The target is a SnoaL-like domain-containing protein from Actinomycetes. Its binding site combines helices, short stretches of strand and the loops between them, with hydrophobic and charged side chains lying close together.

Target sequence: MNALPELSDRLAIADVVAGLAHAQDDRDWVALRRLFAEQVTLDLSTHYHGRPPATVTAADLVELARTTLAGFDCTHHAATDLLVRVTGDEATCRAHMVAYHHVPADPGVVDHCTMRGRWDLKLRKLDGKWLIEQWAVVRTAPWEGSPDVYALAAART

The starting design is a helical minibinder of 72 residues: GVEEITAAAIKFLRENPGEDFISVLLALFSLAKENRDDEELSKEYGAAVGNVIAYEMHGSDETELKRKGLIR

A model of the two together, with the target as the first chain:
Amino acid sequence: MNALPELSDRLAIADVVAGLAHAQDDRDWVALRRLFAEQVTLDLSTHYHGRPPATVTAADLVELARTTLAGFDCTHHAATDLLVRVTGDEATCRAHMVAYHHVPADPGVVDHCTMRGRWDLKLRKLDGKWLIEQWAVVRTAPWEGSPDVYALAAART
Amino acid sequence: GVEEITAAAIKFLRENPGEDFISVLLALFSLAKENRDDEELSKEYGAAVGNVIAYEMHGSDETELKRKGLIR
């Protein structure tokens, strides 16, 4: 096994994970789209009563992200502690994730919501590029702040 | 209005526990887009998305606390 190509793949995958965090926070929908394969399995089961994952087009995934995030005045996704495994043209990555969301709110109304957990990603190398094929956002702690900020954010858009 | 759209989406999700949540959100987004010429209606579908998300997220905390407390 040649260590130089594997090291290059691991660094590229780390850049994909960092890009996923930055693209969402920057509202860079073009950059976000480029990280995904044509179809992506999205798993948010820990957010929504264990409901099953869905396979969607990357275009639909980006539209979901845009619509959900657009009304927050800021978000901050911190990805850390990456565990990467590469096997040929396939890879997995697990990253700790803290995702902060803030919305302007009236005095006395909770103005933020934070998810603590991880991202579990499956990736495939296509035409020299590592693309995300599966993305699970796994919540491992109670919501901090209030999920109501998602309704407040949506009302702003 | 938005309350009626939200209630209908929540009722559907409650009656269909095996239905993926993402498909319901995408359907609401599609309705908002299809009705972009009616600014009020389009905004109502958009606002309903946030309400449905918030509702499901609140319920997920109750489920998680119950699971952890029941084990402990």

Every effect described here rests on a computer's assessment of a predicted interface, so neither structures nor outcomes are measured. Each mutant is made from the best design so far, called the baseline, and compared with it.

## Glu56 to Lys

The binder's Glu56, in helix 3, lies against the target's Tyr48, hydrogen-bonds to His49 and forms a salt bridge with Arg51. What does changing it to Lys do to binding?

It severely impairs predicted binding, and the baseline stays. No reliable pose emerges, so we can only infer the cause: a positive charge is probably unwelcome beside Arg51.

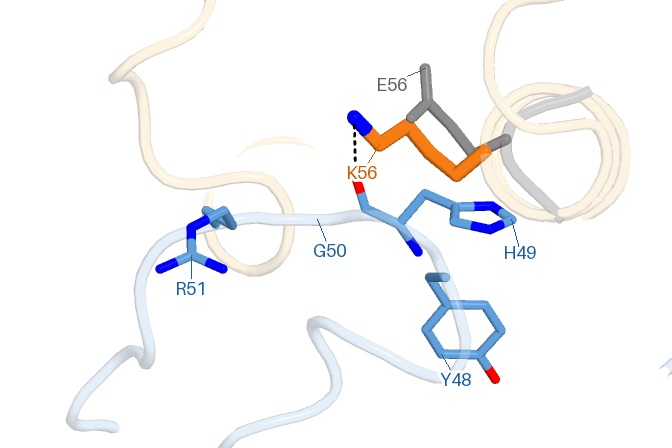
Glu56 to Lys, with the old side chain in gray, the new one in orange and the target's Tyr48, His49 and Arg51 in blue. Only one of the repeated predictions is pictured each time, with dashes for its possible hydrogen bonds; the text goes by what most predictions agree on, which may be fewer bonds.

## Ser60 to Tyr

The binder's Ser60 hydrogen-bonds to the target's Arg139, Trp143 and His47 backbone. In your opinion, does Tyr here push affinity up or down?

Neither direction, it seems from the prediction, so Ser stays. The pose shifts, Tyr only grazes the target's Asp148, and contacts elsewhere with its Leu44 and His49 disappear. The contacts do not explain why this costs so little.

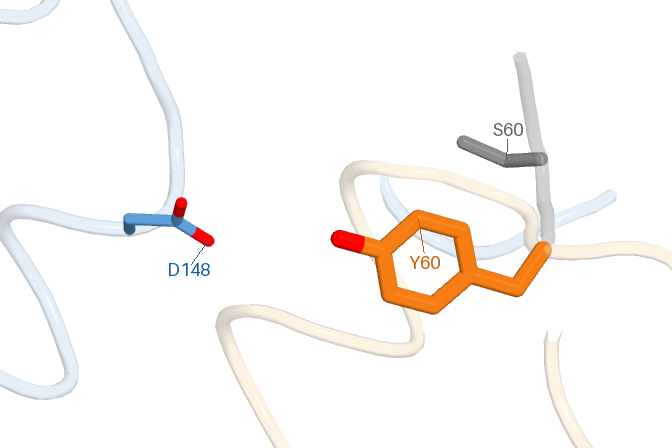
Ser60 to Tyr near the target's Asp148, with the old binder overlaid on the new pose.

## Gly50 to Leu

Gly50, in the binder's helix 3, just brushes the target's Tyr150, Ala151 and Ala154. Is Gly50 to Leu a gain-of-affinity substitution?

No, it sharply reduces predicted affinity and is dropped. The complex can no longer be modelled with confidence. Glycine probably lets the two helices approach closely, leaving no room for leucine.

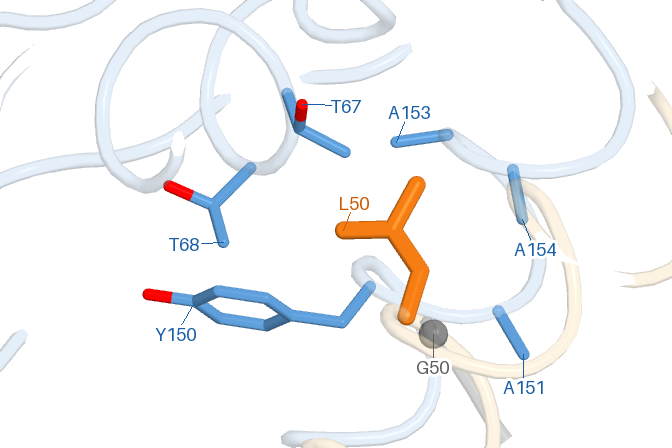
Gly50 to Leu among the target's Thr67, Thr68, Tyr150, Ala151 and Ala154.

## Phe29 to Ile

Phe29, in the binder's helix 2, rests on the target's Leu64 and Thr67. Suppose Ile were there instead. Would this become a poorer binder?

No, it is predicted to be a better one, and it becomes the baseline. Ile keeps both contacts and adds the target's Glu63. Elsewhere, the binder's Val49 settles onto Thr67, while its Glu56 loses a hydrogen bond to the target's His49. The smaller, branched side chain may let the helices fit more snugly.

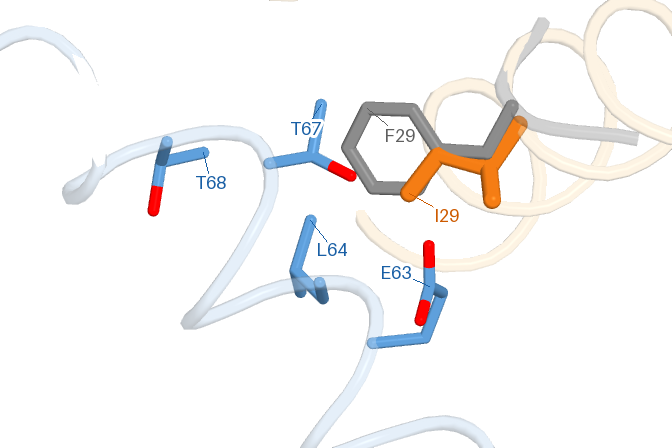
Phe29 to Ile beside the target's Glu63, Leu64, Thr67 and Thr68.

## Gly59 to Met

The binder's Gly59 hardly reaches the target's His49. In what direction, if any, would Met here move binding?

In no direction: predicted binding stays put, and so does the baseline. Met lies against His49, and the binder's Ile22 and Ile53 pick up the target's Leu64 and Tyr48, respectively. There seems to be room here, but extra contacts need not bring a benefit.

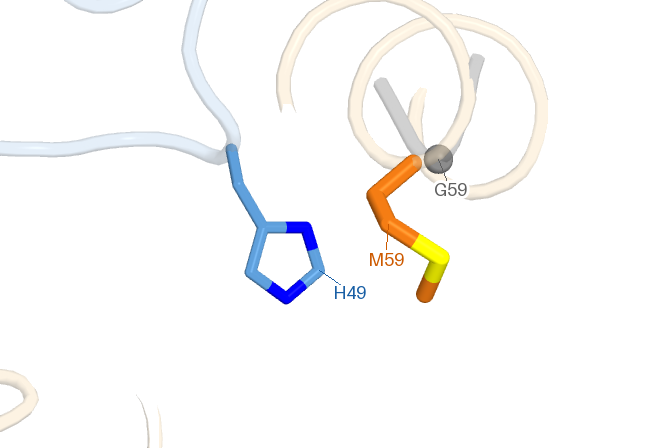
Gly59 to Met next to the target's His49.

## Phe21 to Tyr

The binder's Phe21 sits against the target's Tyr48 and Arg51. Can you say what Tyr in its place does to binding?

It leaves computed binding unchanged and is not kept. The ring meets the same two residues, so the added hydroxyl apparently neither helps nor intrudes.

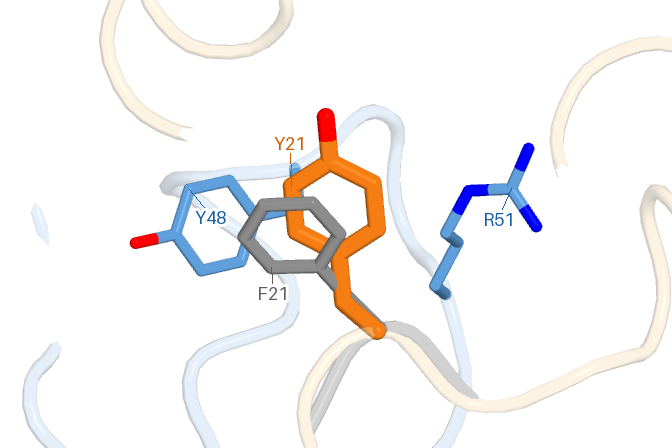
Phe21 to Tyr with the target's Tyr48 and Arg51.

## Ile53 to Lys

In the baseline, the binder's Ile53 touches the target's Thr68 and Tyr150. Do you think Lys pushes affinity up or down?

Neither, by the prediction, and Ile remains. Lys keeps both contacts and hydrogen-bonds to Thr68. Its long carbon chain probably stands in for isoleucine, while the new bond may offset the cost of drawing a charge away from water.

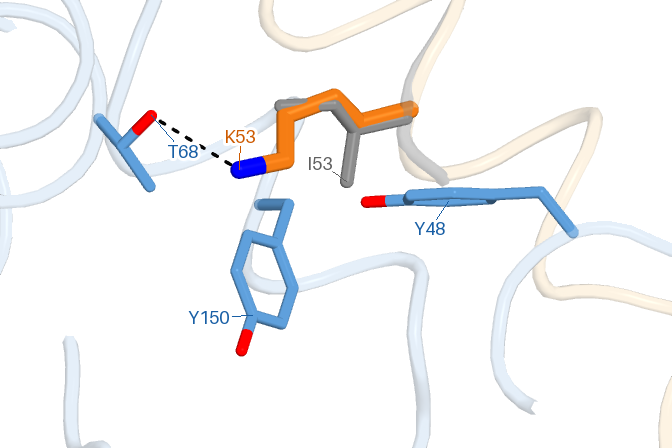
Ile53 to Lys among the target's Tyr48, Thr68 and Tyr150.

## Lys68 to Leu

The binder's Lys68 hydrogen-bonds to the backbone of the target's Thr140. Does replacing it with Leu gain affinity?

No, predicted affinity is unchanged, as is the baseline. Leu makes no lasting contact with the target, although the binder's Ile22 and Ile53 again pick up the target's Leu64 and Tyr48. The lost bond is probably worth little, as is common for a flexible lysine at the edge of an interface.

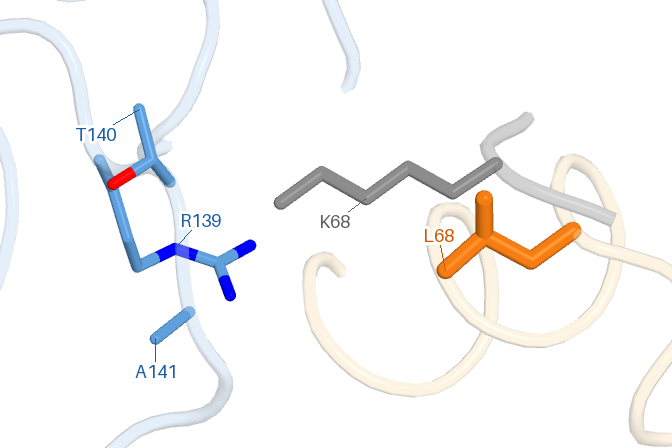
Lys68 to Leu near the target's Arg139, Thr140 and Ala141.

## His58 to Lys

The binder's His58 leans on the target's Pro147 and Asp148, hydrogen-bonding to the latter. Suppose it were Lys. Would the design bind less well?

No, it is expected to bind about as well as before, and His stays. Lys touches both residues and forms a salt bridge with Asp148, apparently trading one polar interaction for another of similar value.

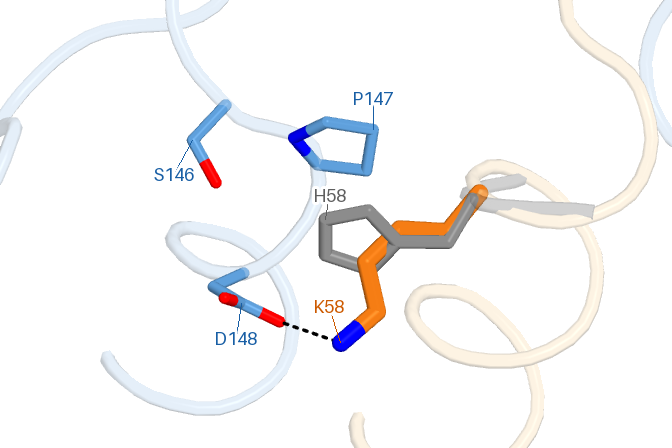
His58 to Lys beside the target's Ser146, Pro147 and Asp148.

## Glu64 to Asp

The binder's Glu64 makes only glancing contact with the target's Thr46 and Arg139. Which way, if any, would Asp move binding?

Neither way: modelled binding holds level, and the mutant is set aside. The shorter acid only skims Arg139, so little seems to be gained or lost.

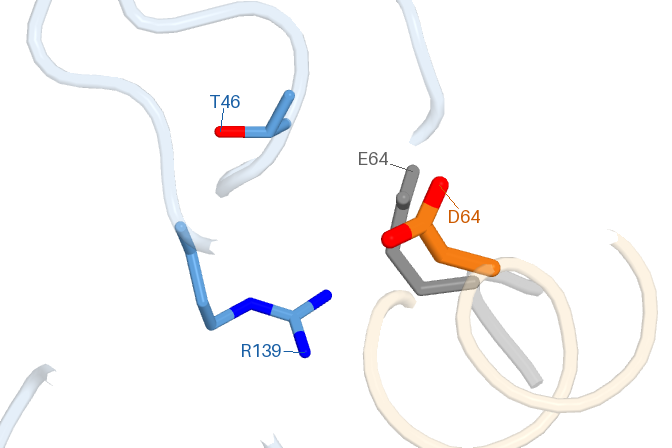
Glu64 to Asp near the target's Thr46 and Arg139.

## Asp61 to Phe

The binder's Asp61 forms a salt bridge with the target's Arg139, touches Pro142 and Trp143, and hydrogen-bonds to the Trp143 backbone. What does Phe here do to binding?

It leaves predicted binding much as it was, so Asp stays. The ring lies across the target's Arg139, Ala141 and Pro142. Among other shifts, the binder's His58 stops packing against the target's Asp148 and bonds through its backbone to His49. New packing may compensate for the lost polar bonds.

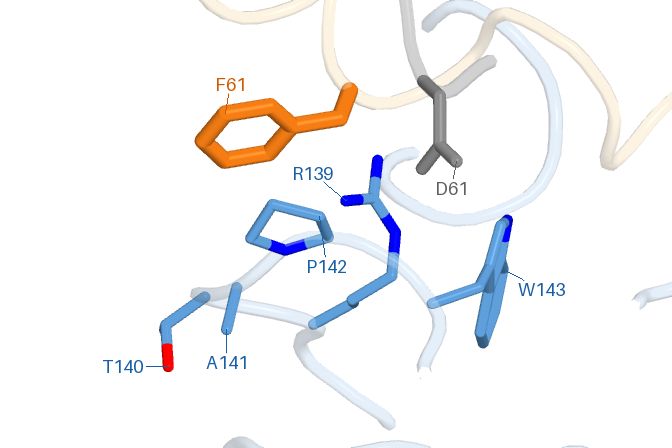
Asp61 to Phe along the target's Arg139, Ala141, Pro142 and Trp143.

## Glu64 to Thr

Return to the binder's Glu64, on the fringe of the target's Thr46 and Arg139. Would you expect Thr to push affinity up or down?

In neither direction, the prediction suggests, and the baseline holds. Thr hydrogen-bonds to Arg139, but a bond that probably competes with water may yield little.

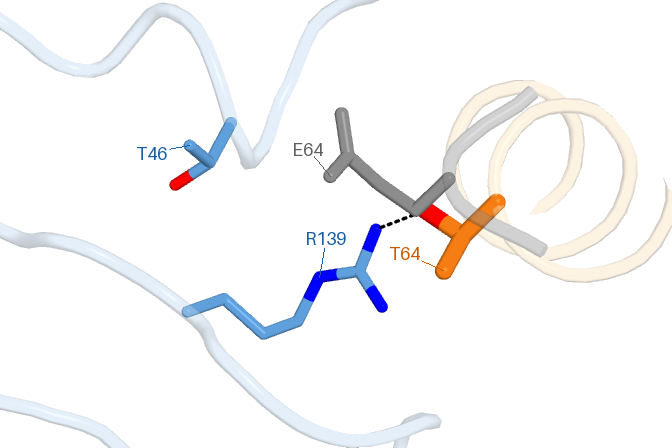
Glu64 to Thr with the target's Thr46 and Arg139.

## Val49 to Phe

Val49, in the binder's helix 3, rests on the target's Thr67. Is Val49 to Phe a gain-of-affinity substitution?

Yes, predicted affinity improves, and this mutant is the new baseline. Phe spans the target's Leu64, Thr67 and Thr68, and the binder's Lys33 gains a salt bridge with the target's Glu63. The larger ring likely covers helix surface that valine cannot reach.

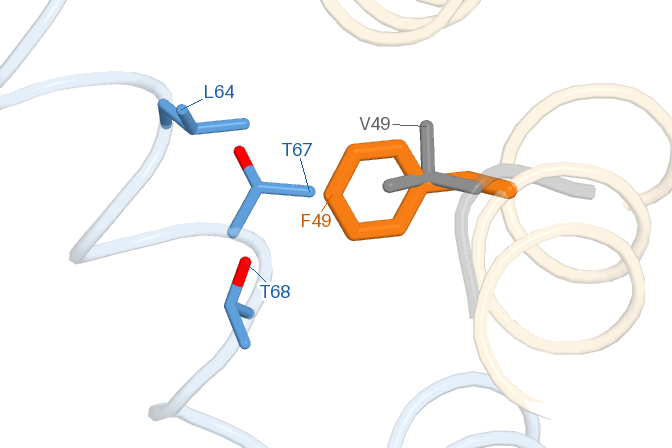
Val49 to Phe against the target's Leu64, Thr67 and Thr68.

## Asp20 to Pro, Gly46 to Ile and Glu64 to Arg

The binder's loop residue Asp20 touches the target's Pro52 and Ala54, while its Gly46 and Glu64 scarcely reach the target's Ala154 and Arg139, respectively. Suppose they became Pro, Ile and Arg. Would the result be a poorer binder?

No, a better one is predicted, and all three enter the baseline. Pro20 keeps the old contacts, Ile46 meets the target's Thr67 and Ala154, and Arg64 touches its Pro142 while sitting near the like charge of Arg139. Proline may stiffen the loop and isoleucine may fill a gap, but no substitution can be credited alone.

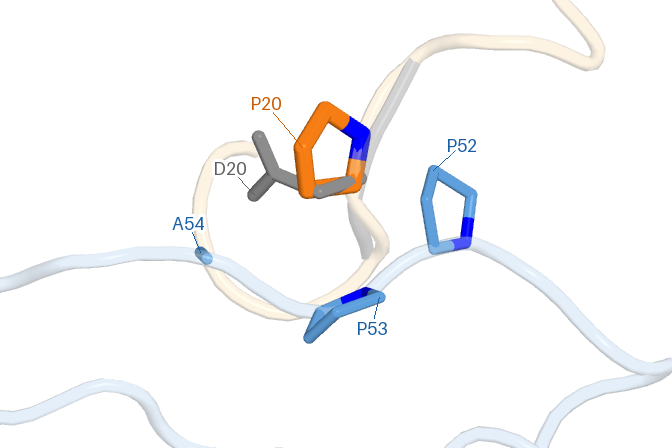
Asp20 to Pro beside the target's Pro52, Pro53 and Ala54.

## Ala47 to Leu

The binder's Ala47 lightly brushes the target's Ala154. In what direction, if any, would Leu move binding?

In none: computed binding stays put, and Ala is retained. Leu reaches the target's Ala155, but the binder's Ile46 comes off the target's Thr67, so the two effects may cancel.

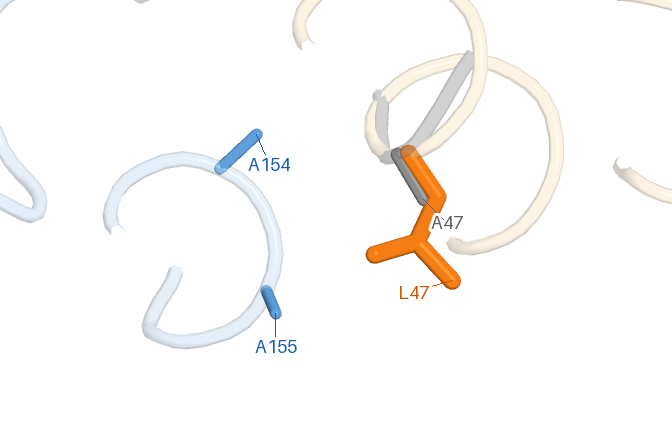
Ala47 to Leu near the target's Ala154 and Ala155.

## Gly18 to Glu, Glu19 to Met and Phe21 to Ala

The binder's Gly18 and Glu19 graze the target's Pro52, Glu19 also skims Arg51, and the binder's Phe21 lies against the target's Tyr48 and Arg51. What does changing them to Glu, Met and Ala do to binding?

It leaves predicted binding unchanged, and none is kept. Glu18 remains marginal, the Met19 backbone hydrogen-bonds to Arg51, and Ala21 holds only Tyr48. The binder's Pro20 and Leu25 gain the target's Pro53 and Tyr48, while some contacts farther away lapse. Gains may balance losses, though the separate effects are unknown.

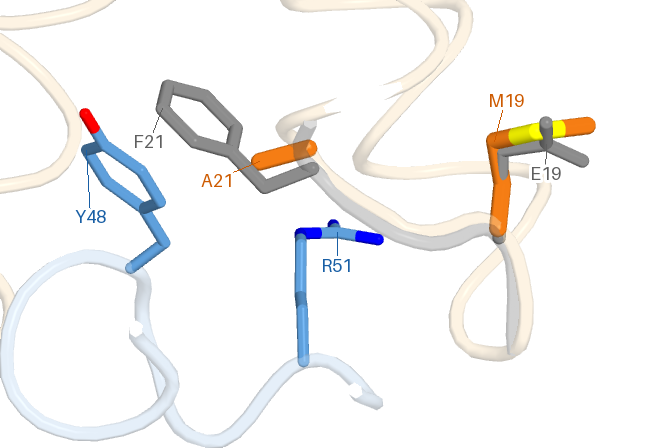
Phe21 to Ala and Glu19 to Met with the target's Tyr48 and Arg51.

## Glu56 to Asn, His58 to Lys and Arg67 to His

The binder's Glu56 now touches the target's Tyr48 and His49, without its earlier salt bridge. Its His58 meets the target's Pro147 and Asp148, and its Arg67 skims the target's His49 and Gly50. In your view, do Asn, Lys and His at these positions push affinity up or down?

Neither, as modelled, so the baseline stands. Asn56 preserves the glutamate's contacts, Lys58 again pairs with Asp148, and His67 lies on the target's Thr46 and Val138, with some reshuffling of nearby bonds. Position 56 apparently needs no negative charge in this setting, although the other substitutions could mask a cost.

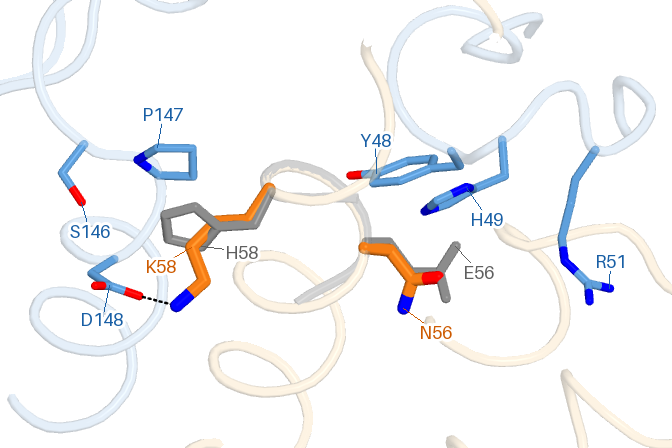
Glu56 to Asn and His58 to Lys among the target's Tyr48, His49, Arg51, Pro147 and Asp148.

## Phe49 to Tyr

The binder's Phe49 covers the target's Leu64, Thr67 and Thr68. Does Tyr bring a gain in affinity?

No, predicted affinity is unchanged, and Phe stays. Tyr rests on both threonines and hydrogen-bonds to Thr68 and the Leu64 backbone. The aromatic ring the two share is probably what matters.

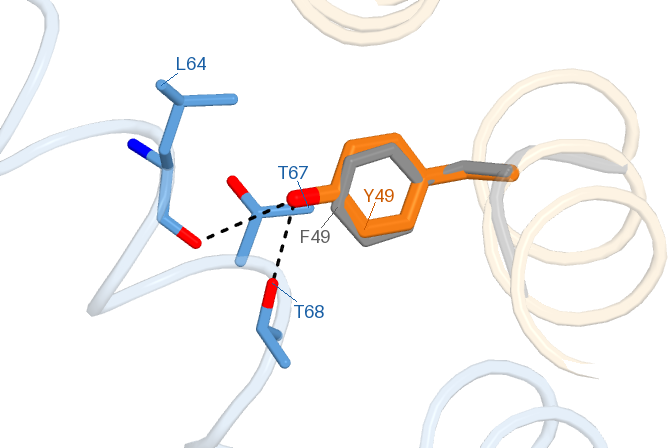
Phe49 to Tyr beside the target's Leu64, Thr67 and Thr68.

## Ile22 to Val

Ile22, in the binder's helix 2, nestles against the target's Leu42, Leu44 and Ala54. Suppose it were trimmed to Val. Would binding suffer?

No, it is predicted to be about as good as before, and Ile stays. Val trades Leu44 for the target's Leu64, and the binder's Glu56 regains a hydrogen bond to the target's His49. This hydrophobic patch seems to accept either branched side chain.

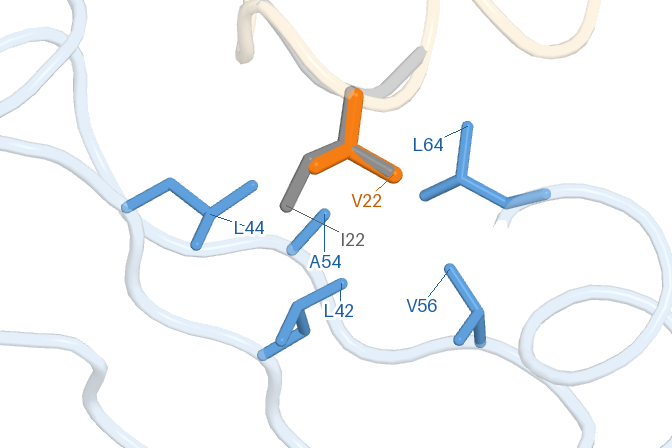
Ile22 to Val among the target's Leu42, Leu44, Ala54, Val56 and Leu64.

## What does this target want?

The best design overall carries Asp20 to Pro, Phe29 to Ile, Gly46 to Ile, Val49 to Phe and Glu64 to Arg. It is predicted to bind far better than the starting design, and its interface is modelled with confidence.

Its sequence: GVEEITAAAIKFLRENPGEPFISVLLALISLAKENRDDEELSKEYIAAFGNVIAYEMHGSDETRLKRKGLIR

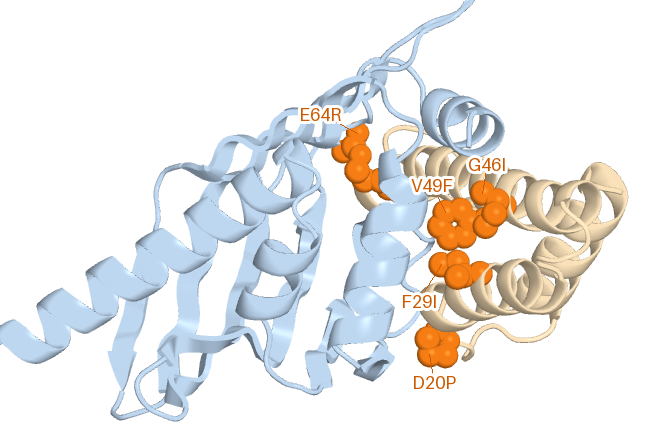
The whole final complex, with the target in pale blue, the binder in pale orange and the side chains that differ from the start as orange spheres.

The predictions favor well-fitted hydrophobic side chains against the target helix bearing Leu64, Thr67 and Thr68. On the binder, that means Ile over Phe at position 29, and an aromatic ring, Phe or Tyr, over Val at 49. They also favor Pro20, Ile46 and Arg64 as a set, and accept either Ile or Val at 22.

Elsewhere, the binder's Phe21 and Glu56 meet the target loop running from Tyr48 to Arg51. The binder's Met57, never varied, sits among the target's Tyr48, Trp143, Pro147 and Tyr150. Its His58, Ser60 and Asp61 supply polar bonds around the target's Arg139, Trp143 and Asp148, yet each tolerates the replacement tried, and a new hydrogen bond is no guarantee of a predicted gain.

What should a design avoid? The predictions argue strongly against Lys at binder position 56, beside the target's Arg51, and against the bulk of Leu at 50. They favor an acidic or perhaps neutral polar side chain at 56, and keeping glycine at 50, where the helices appear to draw close.